Engineer: The target is an SRPBCC domain-containing protein from Chloroflexota, possibly just one domain of it: MTANPETVVIKSILVHRELATAFRLWTEHIRSWWPAGHSLSGDPKTQVFLEGWVGGRFFERTSNGDELVWGHVTRWEPPYRLGHTWFLGSGQNLPSEVEVTFTPAGEGITRVEVSHRGPEHIGEVWWTIKARFHAGWEKVLGEFQHFN

The starting binder is a 67-residue minibinder: SRRSSLGEYRDMNRAAQLAARILSAIPDPEERLAAIRSMAALAENPGLSNEEVVEHFERMLREVERR

Predicted complex (target, then binder):
Amino acid sequence: MTANPETVVIKSILVHRELATAFRLWTEHIRSWWPAGHSLSGDPKTQVFLEGWVGGRFFERTSNGDELVWGHVTRWEPPYRLGHTWFLGSGQNLPSEVEVTFTPAGEGITRVEVSHRGPEHIGEVWWTIKARFHAGWEKVLGEFQHFN
Amino acid sequence: SRRSSLGEYRDMNRAAQLAARILSAIPDPEERLAAIRSMAALAENPGLSNEEVVEHFERMLREVERR
């Protein structure tokens, strides 16, 4: 079933890194660049973790040791693609789905694209809030771009 | 600042919950569409923090429930 474009948030950037390096920096080094405050806890010292296998967690560990799960990895295809669920921001216990893809865009340049599909049963609520997801992913991608 | 200290996703979760309550309280489809457009315009405003969007949605909910 083809996704309706209006139900999906898509944002992309170019980074001056080769494909495998961009993937590694996004995943293994996520803690080094993920935007401060862009979290569930709001703890400025929270640490972000992304476990590199299907079924792994995408989560934060706050300064007092609490682990807050943001989603679970659904696809892990280095250096091209990862996918994960996302429980944040939709106000529901139902996950949305995120895919991050890495494609060559010239010598030493990689296109990094985030595709975020709102929760299947969110309904009309999605239209009221999706702009905040656009802004959120713009912030994430912007920080990654500056990191590179 | 206070605007970023509460976790951006905590406020986003709250805004989504408020939006759901507002829309469920409006049975007329035309009025519901107008409410969606009004909330979307607030969400699109780059000058508003997520906390401020929540405050606007809370105000809208009170107005709808007053009817």

Where do they meet?

Analyst: The binder's first helix lies along the target's loops at Gly37 to Leu40 and Leu88 to Gly91, while its other two helices meet the target helix carrying Glu124, Thr128 and Arg132. All structures and outcomes here are computed predictions, with no experiment behind them.

Engineer: What happens with Y9Q and R10Y?

Analyst: Computed binding goes down sharply. In the first helix, the binder's Tyr9 hydrogen-bonds to target His38 and nestles against Leu40, Trp86 and Leu88, whereas glutamine only grazes Leu40. Position 10 makes little contact either way, so the missing ring is the likelier cause.

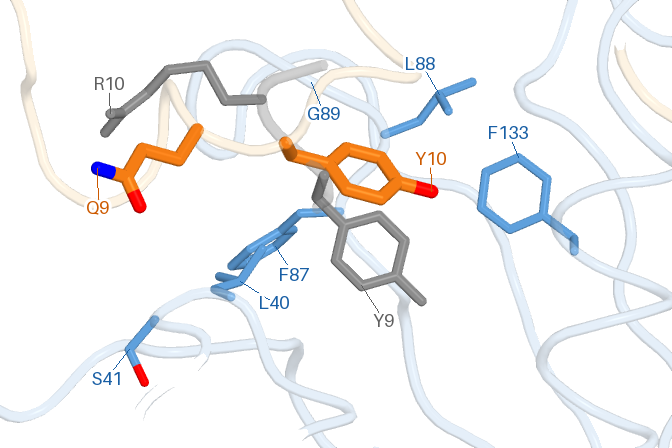
Y9Q and R10Y near target Leu40 and Leu88, with the old binder overlaid on the new pose, old side chains gray, new ones orange and target residues blue. Each close-up shows one of several predicted models, with close polar atoms joined by dashes; a bond that most other predictions lack is treated as absent in the text.

Engineer: And R3M with N13D?

Analyst: This mutant comes out ahead in the prediction and becomes the running best. Binder position 3 has no steady contact, and Asp13 keeps asparagine's hydrogen bonds to the target backbone at Gly89, Ser90 and Gly91. A carboxylate may suit backbone NH groups better, but neither mutation is tested alone.

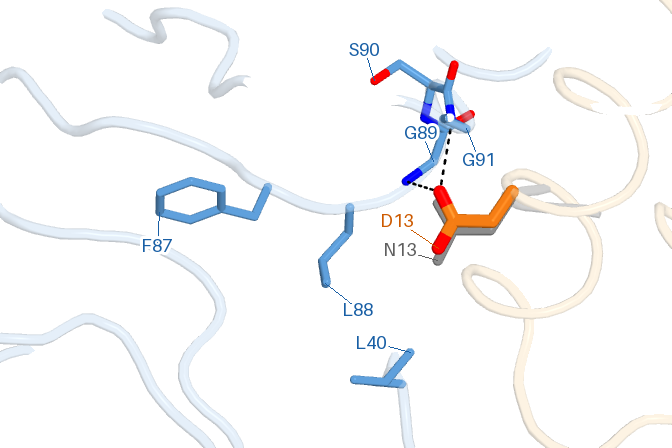
N13D beside target Gly89, Ser90 and Gly91.

Engineer: On top of that, N45Q and F57R?

Analyst: Computed binding goes up, and both carry forward into the running best. In the binder's third helix, Phe57 hardly reaches target Thr128, while arginine lies against it and hydrogen-bonds to its backbone. That plausibly outweighs the backbone hydrogen bond to target Arg132 lost at binder loop position 45.

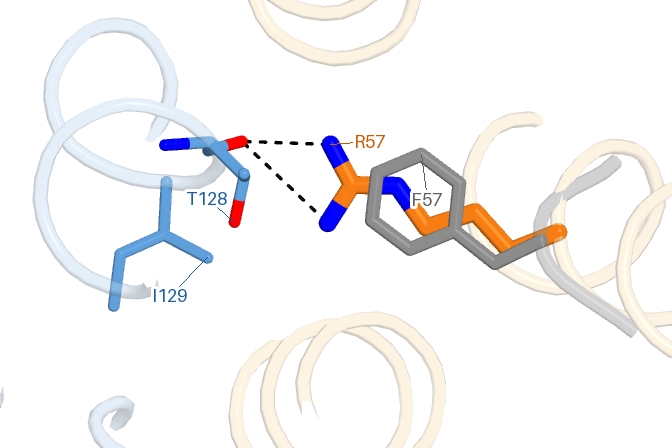
F57R beside target Thr128 and Ile129.

Engineer: What about V54A with R57Y?

Analyst: It comes out behind the running best in the prediction. The binder's Tyr57 still bonds to the backbone of target Thr128 but loses arginine's close fit. Position 54 has no steady target contact, though shrinking it might loosen the binder's own fold.

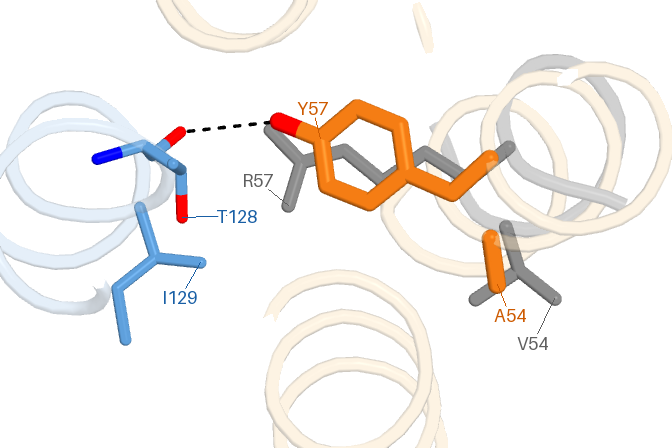
R57Y and V54A, with target Thr128 and Ile129.

Engineer: Suppose R57Y comes with G7F instead?

Analyst: Computed binding goes down. Phenylalanine replaces a lightly touching binder loop glycine and rests on target Ser41 and Gly42, but binder Glu8 loses its links to target Ser39 and Lys139. Tyr57 again fits less closely, so either mutation could be responsible.

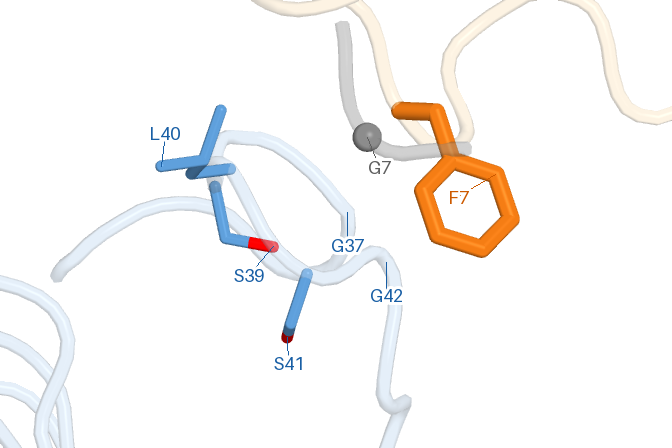
G7F beside target Ser41 and Gly42.

Engineer: L42I and Q45D?

Analyst: The prediction is about level, so the running best stays. The binder's Ile42 only brushes target Arg132, and Asp45 restores a backbone hydrogen bond to it, with no evident benefit.

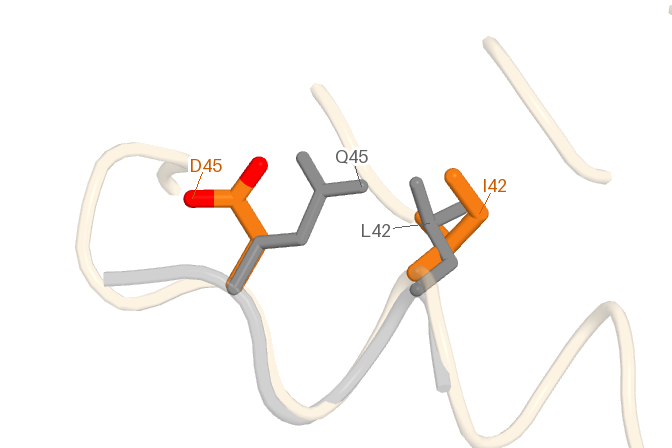
Q45D and L42I, with no target residue close enough to be drawn.

Engineer: How does G7F fare with G47D?

Analyst: Far behind in the prediction. The binder's Phe7 now reaches target Trp34, Trp70 and Trp86, but Glu8 loses the same links and Arg10 slips off target Leu40. Binder position 47 has no steady contact. Both loops may need glycine's flexibility.

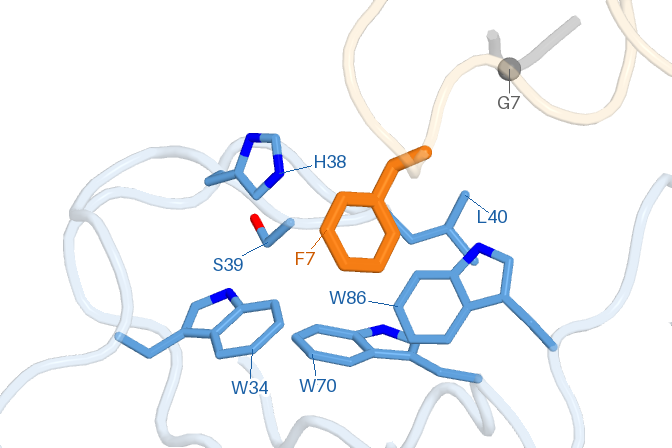
G7F among target Trp34, Trp70 and Trp86, with the old binder overlaid on the new pose.

Engineer: E8N with R57K?

Analyst: Computed binding is essentially unchanged, and neither is kept. The binder's Asn8 gives up the hydrogen bonds to target Gly37, His38 and Ser39 and the Lys139 salt bridge, while Lys57 only skims target Thr128. New contacts, such as binder Leu6 on target Ala135, may compensate, but the tie is not well explained.

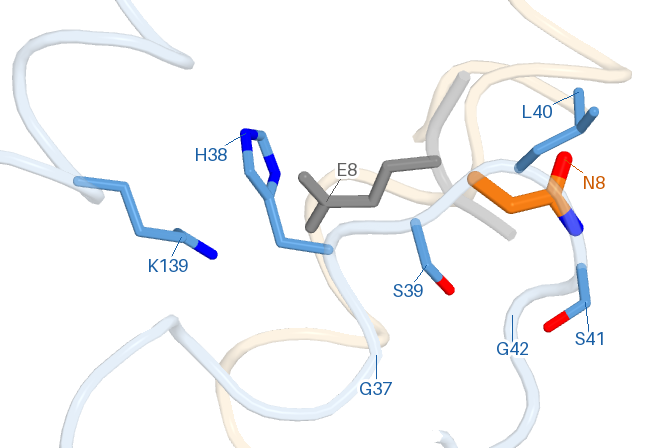
E8N near target Gly37, His38, Ser39 and Lys139.

Engineer: What do A19M and S49E do?

Analyst: The mutant falls far behind in the prediction, and no reliable pose emerges. The binder's Ala19 sits against target Thr128, where methionine may not fit. Its loop residue Ser49 only grazes target Arg132, but the effects can't be separated.

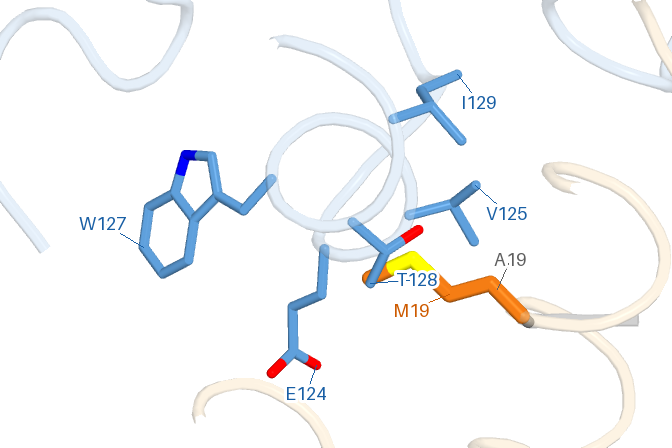
A19M laid onto the earlier design's pose, near target Val125 and Thr128.

Engineer: R10E together with A16S?

Analyst: Computed binding goes down. The binder's Arg10 hydrogen-bonds to the backbone of target Leu40, and glutamate loses that hold. Ser16 gains a bond to target Gly89 but drops alanine's nonpolar contact with Ile129, apparently a poor trade overall.

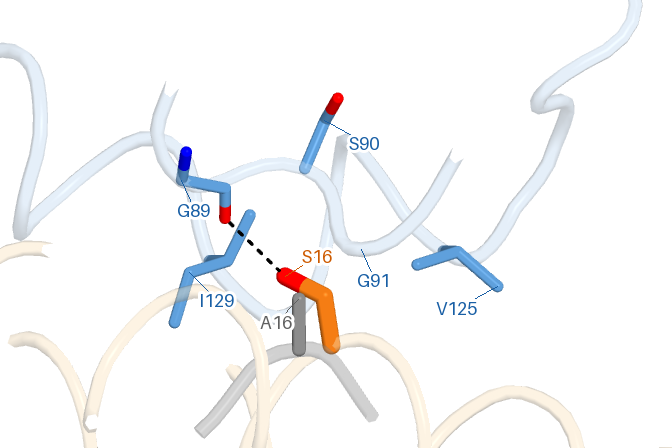
A16S near target Gly89, Ser90 and Ile129.

Engineer: G7K and A43Q?

Analyst: There is a large drop in computed binding. In the binder's second helix, Gln43 keeps alanine's contacts with target Arg132 and adds backbone bonds to Thr128 and Ile129. But Lys7 finds no steady partner, and binder Glu8 and Tyr9 lose polar links, so disruption around the glycine may dominate.

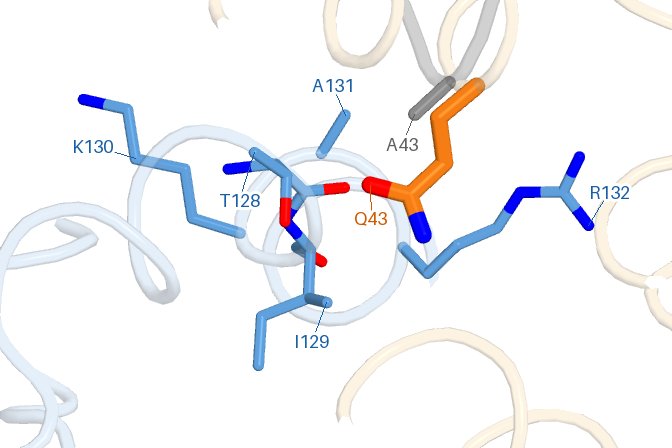
A43Q beside target Thr128, Ile129 and Arg132.

Engineer: What of D13T with R57S?

Analyst: It comes out well behind in the prediction. Of the target loop residues that binder Asp13 bonds to, threonine retains only Gly89, and Ser57 seems too short to reach target Thr128. Two separate patches weaken at once.

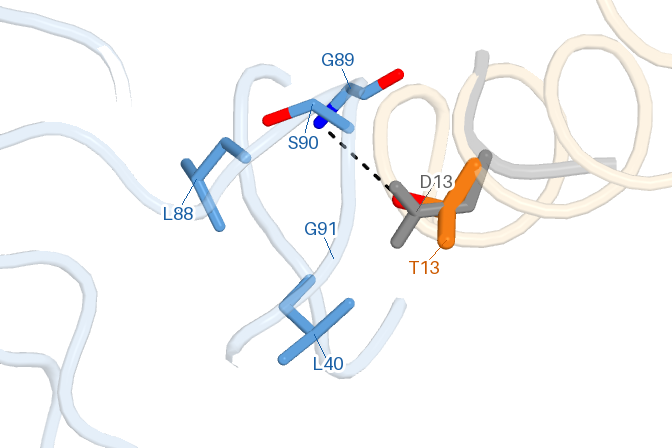
D13T beside target Gly89, Ser90 and Gly91.

Engineer: E8H and Y9F?

Analyst: Computed binding goes down steeply. The binder's Phe9 still lies against target Leu40 and Trp86 but, lacking a hydroxyl, loses the His38 hydrogen bond. His8 swaps glutamate's polar network for contact with target Gly42. Since the E8N mutant holds level, the hydroxyl may matter more.

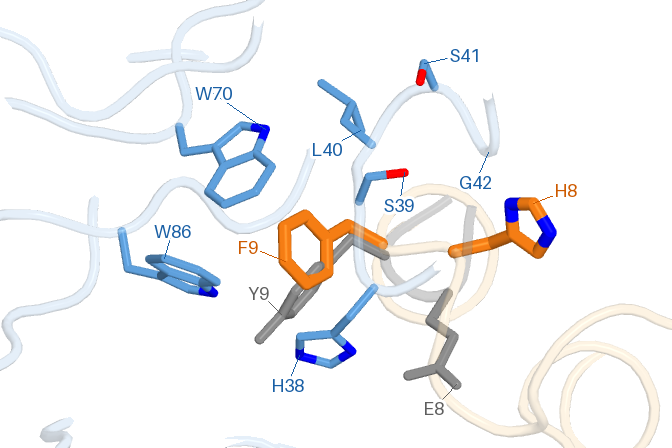
Y9F and E8H near target His38, Gly42 and Trp86.

Engineer: Further along that helix, A20F and L23I?

Analyst: The prediction puts this far behind. The binder's Phe20 reaches target Ile122, which alanine does not, while Ile23 loses leucine's contact with target Glu124. The pose shifts and backbone bonds to target Ser39 disappear, suggesting the ring levers the helix away.

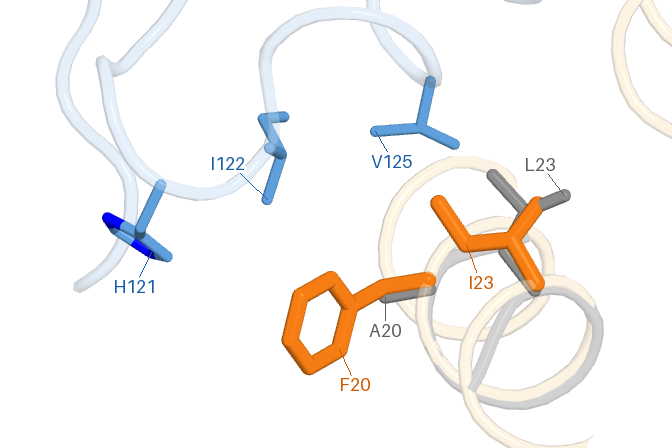
A20F and L23I near target Ile122 and Val125, with the old binder overlaid on the new pose.

Engineer: G7D with N50M?

Analyst: Computed binding goes down. In the binder's third helix, Met50 touches target Arg132 without asparagine's hydrogen bond. Asp7 makes no steady contact, and as in every mutant replacing that glycine, binder Glu8 loses target Ser39 and Lys139.

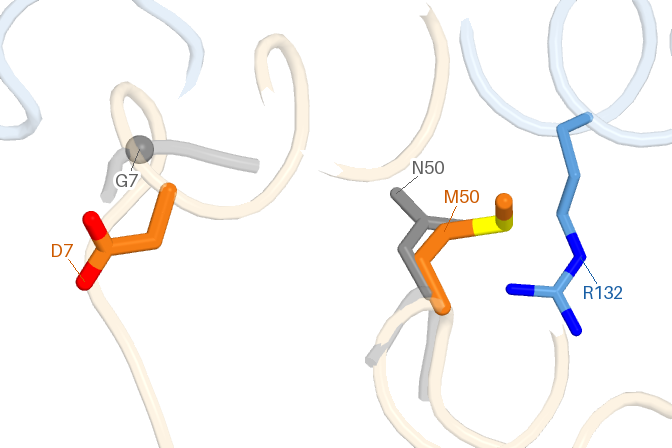
G7D and N50M, with target Arg132 and the old binder overlaid on the new pose.

Engineer: And S5H plus Y9V?

Analyst: This one comes out behind in the prediction. The binder's Val9 keeps much of the nonpolar contact, including target Trp86, but loses Leu88 and the His38 hydrogen bond, which probably costs it. His5 forfeits only serine's faint touch on target Ser41 and Gly42.

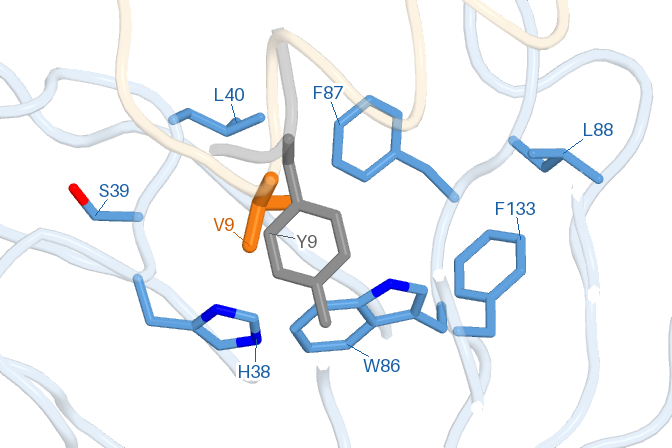
Y9V among target His38, Leu40 and Trp86.

Engineer: Y9Q paired with A16R?

Analyst: Computed binding goes down a long way, with no trustworthy pose to inspect. The binder loses the Tyr9 ring, and a long, charged arginine may be hard to accommodate where Ala16 meets target Ser90 and Ile129.

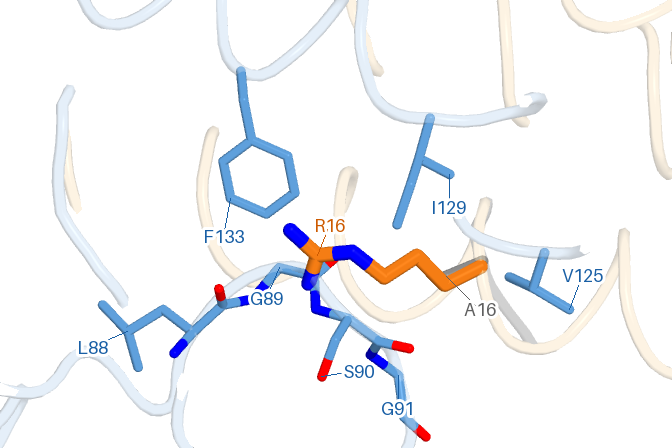
A16R laid onto the earlier design's pose, near target Ser90 and Ile129.

Engineer: E44D and V53D?

Analyst: Neither ahead nor behind in the prediction, so they are not kept. The binder's Asp44 touches target Ala131 as glutamate does. Asp53 turns valine's contact with target Arg132 into a salt bridge, whose benefit may be offset by stripping water from the charges.

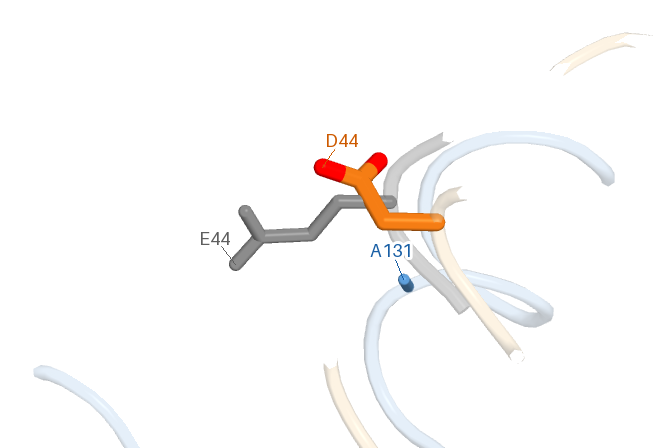
E44D beside target Ala131.

Engineer: R10H with A16F?

Analyst: Computed binding goes down. The binder's Phe16 reaches beyond alanine to target Ile122, Val125 and Trp126, but Asp13 loses target Gly91 and His10 loses arginine's bond to target Leu40. The added bulk may displace the helix from those loops.

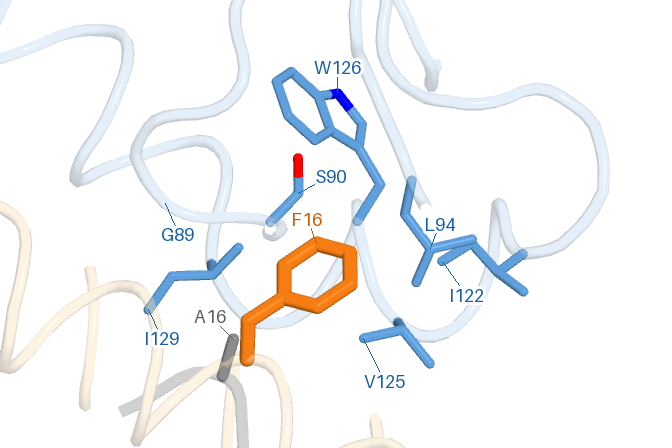
A16F among target Ile122, Val125, Trp126 and Ile129.

Engineer: Which design is best overall?

Analyst: The one carrying R3M, N13D, N45Q and F57R, which comes out far ahead of the start in the prediction, with a confidently modelled interface: SRMSSLGEYRDMDRAAQLAARILSAIPDPEERLAAIRSMAALAEQPGLSNEEVVEHRERMLREVERR

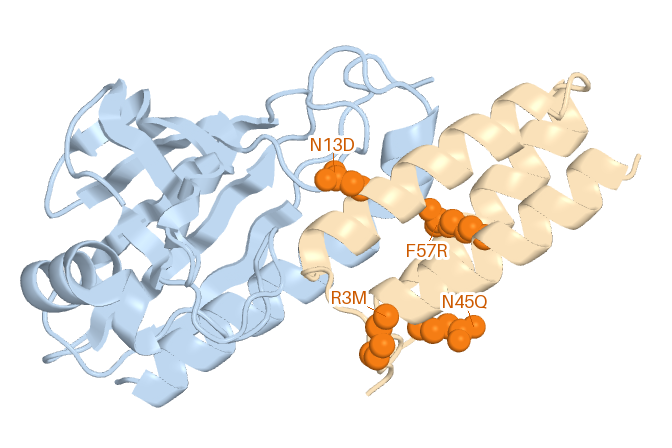
The final complex, target pale blue and binder pale orange, with side chains that differ from the start as orange spheres.

Engineer: So what does this target want from a binder?

Analyst: Mutations come in pairs, so individual preferences are inferences. The predictions favor tyrosine at binder position 9, offering a ring to target Leu40, Trp86 and Leu88 and a hydroxyl to His38. They favor binder Arg10 at the backbone of target Leu40, and Asp13 at the backbone of Gly89 to Gly91. Along the target helix, they favor the binder's Leu23 against Glu124, a polar Asn50 at Arg132, and a long, basic side chain at 57 near Thr128, although lysine there only ties when paired with E8N.

They also favor keeping binder Gly7 and the small alanines at 16, 19 and 20. Binder positions 44, 45 and 53 look more tolerant. The thing to avoid is adding bulk or new contacts at the expense of the first helix's hold on the two target loops.